Mutating a minibinder against a GIY-YIG nuclease family protein

The target was a GIY-YIG nuclease family protein, possibly a single domain of it. Its site consisted almost entirely of loops, mixing aromatic and charged side chains, and the starting binder, 92 residues long, met it mainly through helices 3 and 4. All structures and binding outcomes here were computed, not measured.

Target sequence: MAKEYFVISVNHTTRHNRYIILWAENDAGYCGRIEAAGRYAEDRILSHLRYYNSGCDTVAVPCEVLERFAEPVEKKFFDTEGGKWVINCRKNWLEILKHTICKPQHKPEPEYKGSRRKQEA

Starting binder: MSRFDRLFKRLIALQEEYIKNGNSEEDARAIVAIRREIYRAKLESEDRREYRRAERRYYRIYERLVKKNPEIERLSYKYLESAFEIDRERLR

Here is the predicted structure of the unmutated complex.
């Protein structure tokens, strides 16, 4: 079976976002729900690594990596019955970065609640 | 005061109006528009330090606003609907 990938927006997932932002299919936009996210073929990702796995803007991970820890959204928060989102937290980012399709061109510096910026010396 | 400080102050004021006016659609559209403007200004900036400092100050206030009105958090995702068009030229 062909391996499929989600594309994660590193640059649009900020420390105030409760959830990690994903790309919709066919470069059509951003989304949060796994169900709305595009499942990109491996050869498409590998053919355009600077775009889909730049590190600074994007990382590409196998779909099963995110599916393992995507969680249902609270009804109060999104007024929705269904849909799974990935919580924007250190634990999930550490796991994501272990499983990128390959080493990104630039080191990813994800932001999540509680993340720290380096202090100047 | 930097351009980003002024933009984020305007965003805060719009979010306060949104809360005061009971989540009006007009205020919601204004919030989305200003977040898009901030993103465009960030992309045009040659030096991101002023953006990062202003953003840090904004998010201290943001957490308080979200506690008052959780819809502020939901709106923080809405500008992304148009951000991809801006990104398409940059990311290709």
């Amino acid at each position: 079976m062909a391996k499929e990938y989600f594309v994660i927006s590193v640059n649009h997932t900020t420390r105030h976002n409760r959830y990690i932002i994903l790309w919709a299919e066919n470069d059509a936009g951003y989304c949060g729900r796994i169900e709305a996210a595009g499942r990109y073929a491996e050869d498409r990702i590998l053919s355009h690594l600077r775009y889909y796995n730049s590190g600074c803007d994007t990382v590409a991970v196998p779909c099963e990596v995110l599916e393992r820890f995507a969680e249902p959204v609270e009804k109060k928060f999104f007024d929705t019955e269904g849909g799974k989102w990935v919580i924007n937290c250190r634990k999930n980012w550490l796991e994501i970065l272990k499983h990128t399709i390959c080493k990104p061109q630039h080191k990813p510096e994800p932001e999540y609640k509680g993340s720290r910026r380096k202090q100047e010396a | 005061m930097s351009r980003f400080d002024r933009l984020f102050k305007r965003l805060i004021a719009l979010q306060e109006e949104y809360i005061k006016n009971g989540n009006s659609e007009e205020d919601a559209r204004a919030i989305v528009a200003i977040r898009r403007e901030i993103y465009r200004a960030k992309l045009e900036s040659e030096d991101r330090r002023e953006y990062r400092r202003a953003e840090r100050r904004y998010y201290r206030i943001y957490e308080r606003l979200v506690k008052k009105n959780p819809e502020i958090e939901r709106l923080s995702y809405k500008y992304l609907e148009s951000a991809f068009e801006i990104d398409r030229e940059r990311l290709r």

Trial 1. When introduced into the starting binder, K68->E/E81->D/A83->V improved predicted binding. Binder position 68 stayed out of contact, D81 now grazed target Y30, and V83 brushed target H12 and Y30 as alanine had. Elsewhere, binder Y39 gained a hydrogen bond to target N11. These small changes did not single out a cause. All three mutations were carried forward.

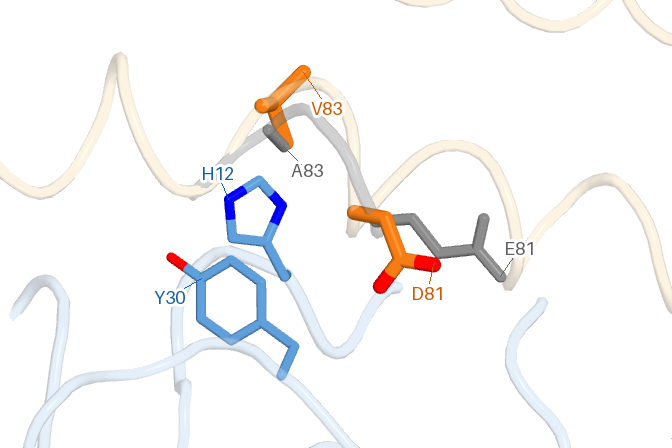
A83->V and E81->D beside target H12 and Y30, with old side chains gray, new ones orange and target residues blue. Only one of the repeated predictions is pictured each time, with dashes for its possible hydrogen bonds; some don't hold up in repeat predictions, and the text doesn't count them.

Trial 2. With F84->I in helix 4, predicted binding went up. The phenylalanine had spread across target W23, D27, A28, G29 and Y30, whereas isoleucine touched only G29 and Y30. A compact, branched side chain may have fitted this loop more comfortably than a broad ring, despite covering less of it. The mutation was kept.

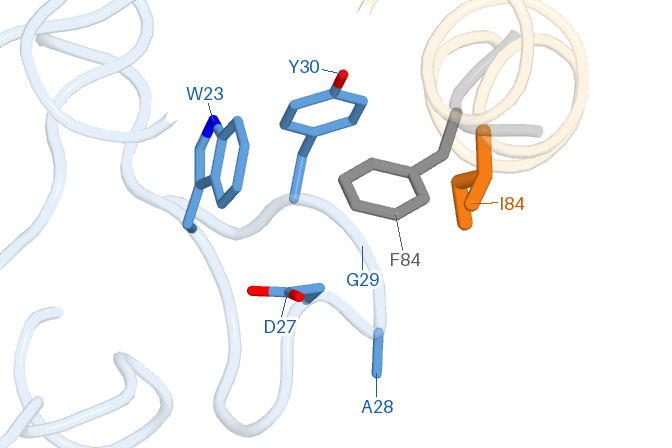
F84->I with target W23, D27, A28, G29 and Y30.

Trial 3. Against the best design so far, the E73->A/Y77->W/R88->D variant was predicted to bind far more weakly, and it could not be placed reliably on the target. All three positions lay in helix 4. Binder E73 had formed a salt bridge with target R18, and R88 had hydrogen-bonded to the backbone of target D27. Binder Y77 had nestled among target N17, I21, F77 and F78 while hydrogen-bonding to the backbone of R18 and Y19. Tryptophan, larger and without a hydroxyl, may not have suited that pocket, but the other mutations could also have been responsible.

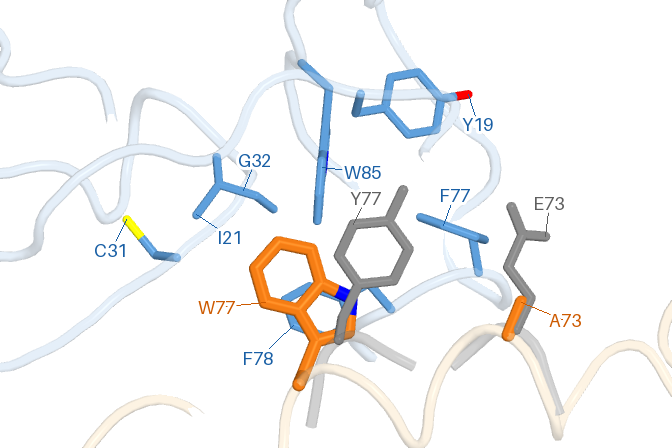
Y77->W and E73->A, overlaid on the earlier pose, near target Y19, I21, F77 and F78.

Trial 4. Under R56->E/R74->W/R88->E, the modelled interaction was strongly disfavoured, with no dependable binding position. Binder R74 had hydrogen-bonded to the backbone of target K76 and F77 and leaned on F78, while R56 had only grazed target E120. Tryptophan lacks arginine's flexible reach toward backbone carbonyls, and the new glutamates might have been repelled by target E120 and D27.

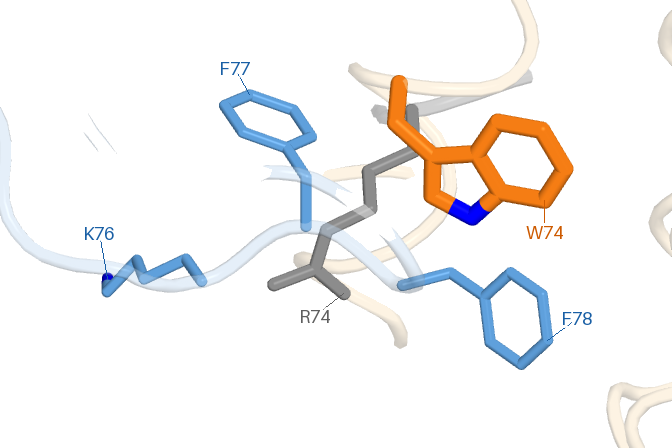
R74->W with target K76, F77 and F78.

Trial 5. The R90->E variant's predicted affinity decreased. Late in helix 4, the arginine had paired with target D57, whereas glutamate found no lasting partner. Binder Y39 also lost its hydrogen bond to target N11, and L91 its contact with target W23. This lone mutation suggested that a positive charge facing D57 helped seat this end of the helix.

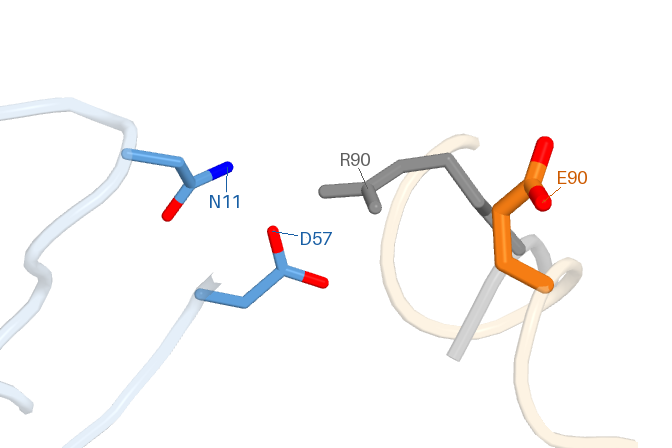
R90->E with target N11 and D57.

Trial 6. Introducing Y39->L in helix 2 severely impaired predicted binding and left the binder's placement uncertain. The tyrosine had rested on target H12 and hydrogen-bonded to N11. Leucine is shorter and has neither a ring nor a polar tip, so it probably matched this polar loop poorly.

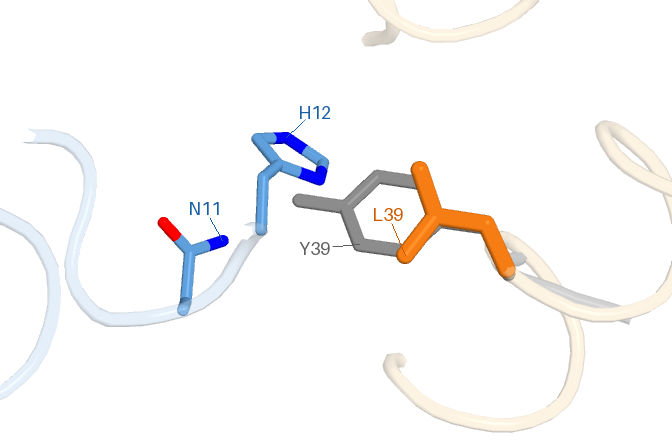
Y39->L, overlaid on the earlier pose, with target N11 and H12.

Trial 7. With E55->Y/I61->E/L91->R, predicted binding stayed about level. In helix 3, binder E55 had paired with target R117 but sat near the like-charged E111; tyrosine instead lay against target R15 and hydrogen-bonded to H16. Position 61 stayed out of contact. Binder R91 retained leucine's packing on target W23 and Y51, and added a hydrogen bond to Y30 and a salt bridge with D57, while binder R88 let go of target D27. Gains and losses may have cancelled, and the variant was not kept.

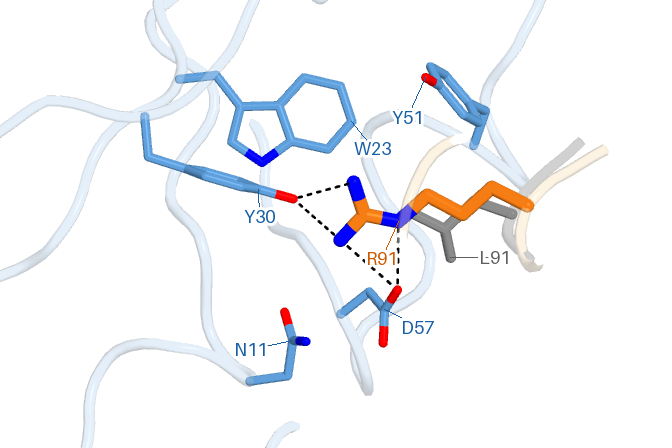
L91->R with target W23, Y30, Y51 and D57.

Trial 8. Compared with the best design so far, R52->Q/V83->M/R90->N was predicted to bind much more weakly. Binder Q52 relieved a like-charge pairing with target R117 but now only brushed it, and M83 pressed on target H12. Binder N90 lost the salt bridge to target D57, echoing trial 5. Binder Y77 also came away from target I21, and L91 from W23, so the bulkier methionine may have nudged helix 4 outward.

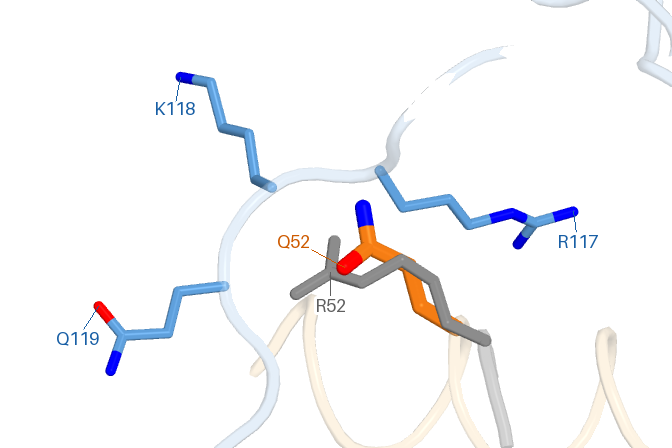
R52->Q with target R117, K118 and Q119.

Trial 9. Under E73->P, the computed interaction was heavily disfavoured. The salt bridge with target R18 and the packing against target F77 disappeared, the binder shifted, and its distant L91 left target W23. Proline lacks a backbone NH and may have distorted helix 4, so the cost could not be assigned to the lost charge alone.

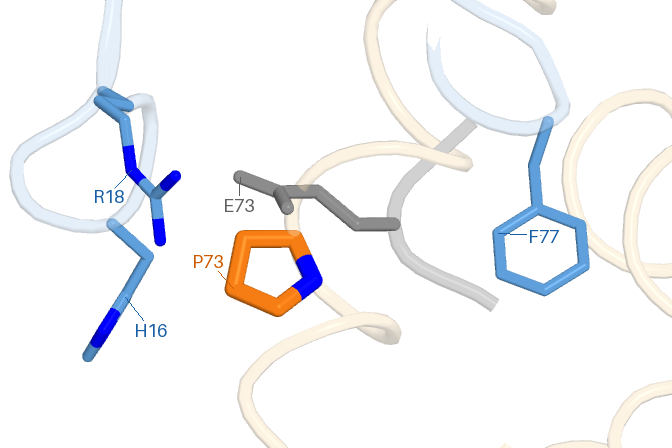
E73->P with target H16, R18 and F77.

Trial 10. The I84->L/R88->I/R90->N variant's predicted affinity fell sharply. Binder L84 touched target A28 and G29 rather than G29 and Y30. Neither I88 nor N90 held a contact, removing the arginines' links to target D27 and D57, and binder Y39 lost its bond to target N11. With so much polar anchoring gone, this was no clean comparison of leucine with isoleucine.

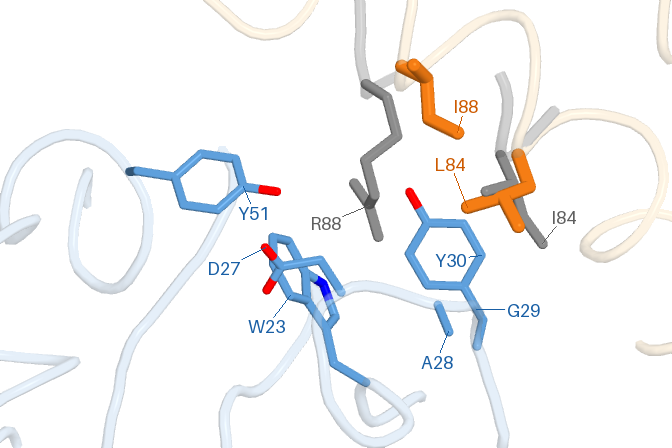
I84->L and R88->I with target D27, A28, G29 and Y30.

Trial 11. When introduced alone, E55->Q had essentially no effect on predicted binding. Glutamine merely grazed target T14, giving up both the attraction to R117 and the repulsion from E111, which may have balanced each other. Binder Y77 gained a hydrogen bond to target N17. The best design so far was unchanged.

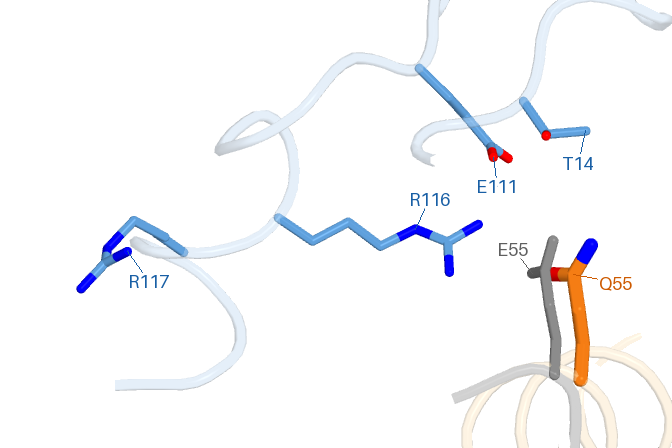
E55->Q with target T14, E111 and R117.

Trial 12. With Y39->Q/R74->F/Y77->Q, predicted binding went down. Binder Q39 still touched target H12 but made no bond to N11. Binder F74 lay on target F77 without arginine's backbone hydrogen bonds, and Q77 traded tyrosine's pocket contacts for a bond to the backbone of target Y30. The binder shifted, forming salt bridges from its K42 to target E111 and its E55 to target R15. These may have softened the loss, which was smaller than with Y39->L alone.

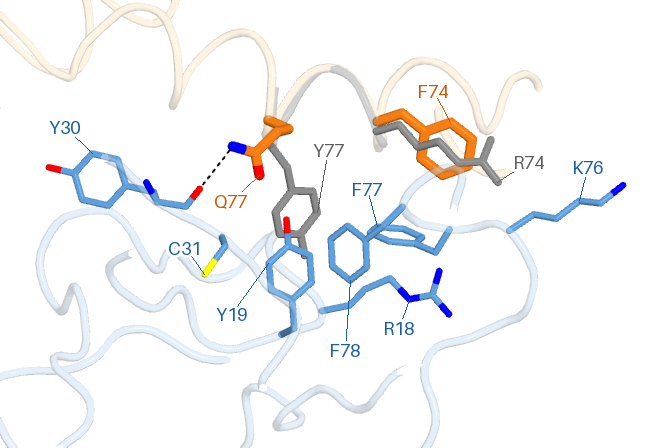
Y77->Q and R74->F with target R18, Y19, Y30, F77 and F78.

Trial 13. Next to the best design so far, E55->M/R90->Y/L91->F was expected to bind far more weakly. Binder M55 only skimmed target H16. Neither new ring engaged the target, so position 90 lost its salt bridge to D57 and position 91 its packing on W23, Y51 and D57. Since position 55 had tolerated other changes, the aromatic pair seemed the likelier cause.

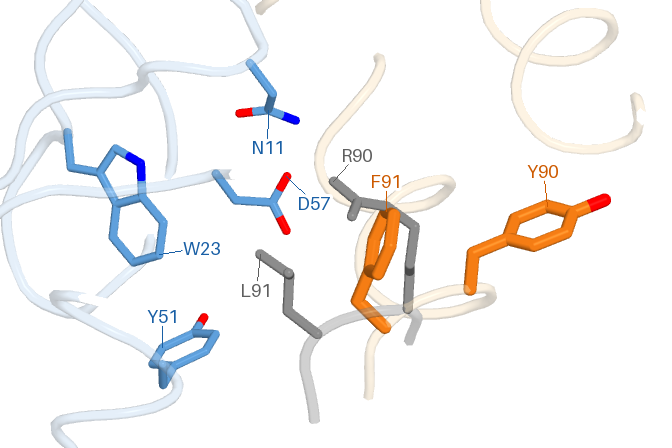
L91->F and R90->Y with target W23, Y51 and D57.

Trial 14. Under R3->E/E55->Y/Y79->R, modelled binding was greatly disfavoured, and no credible arrangement emerged. Binder R3, in helix 1, had made no lasting target contact, and Y79, in helix 4, had only brushed target H12. Y55 had appeared in trial 7 without a net penalty. The contacts did not explain this result, though the charge changes might have disturbed the binder's own fold.

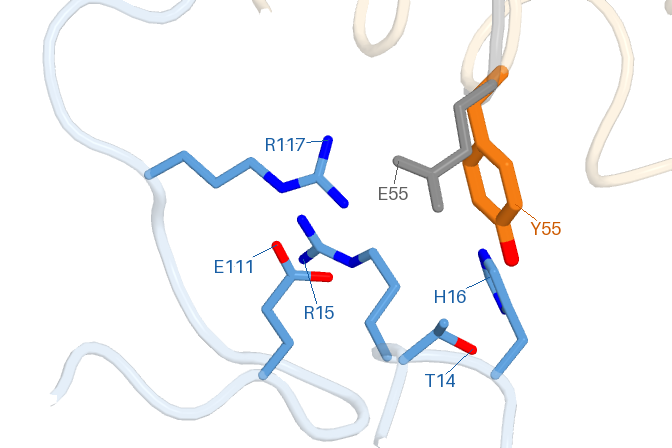
E55->Y, overlaid on the earlier pose, with target R15, H16, E111 and R117.

Trial 15. The E73->L/R74->V/Y77->V variant's predicted affinity dropped steeply. Binder L73 still touched target F77 but could not pair with R18, V74 lost contact, and V77 reached only target F78. These aliphatic side chains could not reproduce the salt bridge or backbone hydrogen bonds, suggesting that hydrophobicity alone was insufficient here. Valine's low helix propensity may have added to the cost.

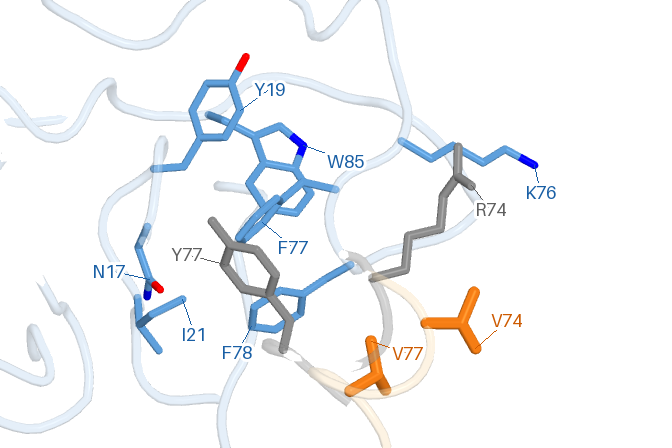
Y77->V and R74->V with target N17, Y19, I21, F77 and F78.

Trial 16. When introduced together, V32->I/Y59->E/L91->R improved predicted binding. Binder position 32, in helix 2, stayed out of contact. In helix 3, E59 retained tyrosine's packing on target H16 and added a salt bridge with R15. Binder R91 again lay along target W23 and Y51 while bonding to Y30 and D57. Binder K42 paired with target E111 and E55 settled against target R15 and H16, although R88 released target D27. Better charge matching plausibly helped, but no mutation was isolated, and R91 had brought no net gain in trial 7. All three were kept.

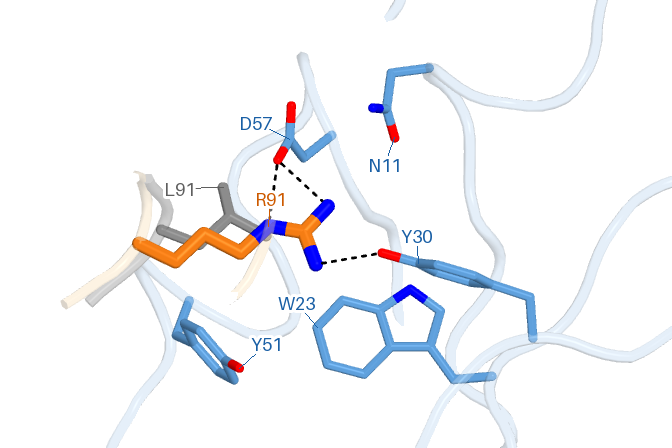
L91->R with target W23, Y30, Y51 and D57.

The trial 16 design was the best overall, combining the mutations of trials 1, 2 and 16. It had a confidently modelled interface and was predicted to bind far better than the starting binder.

Final binder: MSRFDRLFKRLIALQEEYIKNGNSEEDARAIIAIRREIYRAKLESEDRREYRRAERRYERIYERLVKENPEIERLSYKYLDSVIEIDRERRR

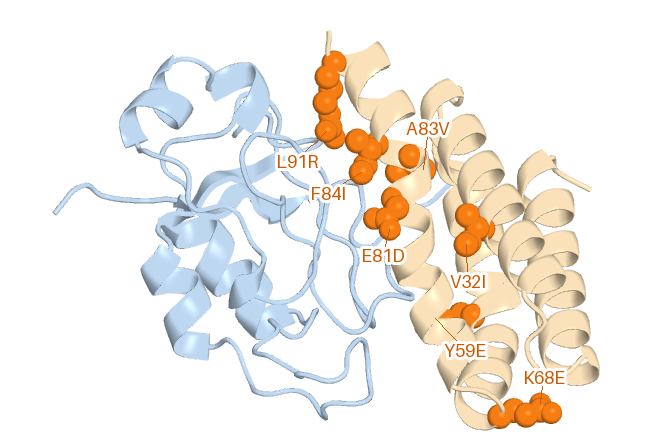
The final complex, with the target pale blue, the binder pale orange and side chains differing from the start as orange spheres.

For this target, the predictions favoured a helix 4 that combined close packing with polar anchors. Single mutations supported isoleucine over phenylalanine at binder position 84, against target G29 and Y30, and arginine at 90, facing target D57. They also supported tyrosine at 39 in helix 2, beside target N11 and H12. Binder E73, R74 and Y77 appeared to work as a group, offering an acid to target R18, a long side chain to target F78, and a hydroxyl-bearing ring to the pocket around target I21. Binder L80 and D87 contacted target H12 and Y30 but were never varied.

With less certainty, the predictions favoured an acid at binder position 59 for target R15, and arginine at 91, whose stem could pack on target aromatics while its tip reached D57. Position 55 tolerated glutamine. They argued against proline at 73, leucine at 39 and loss of the positive charge at 90, and, from combined mutations only, against rings at 90 and 91 or purely aliphatic side chains across 73, 74 and 77.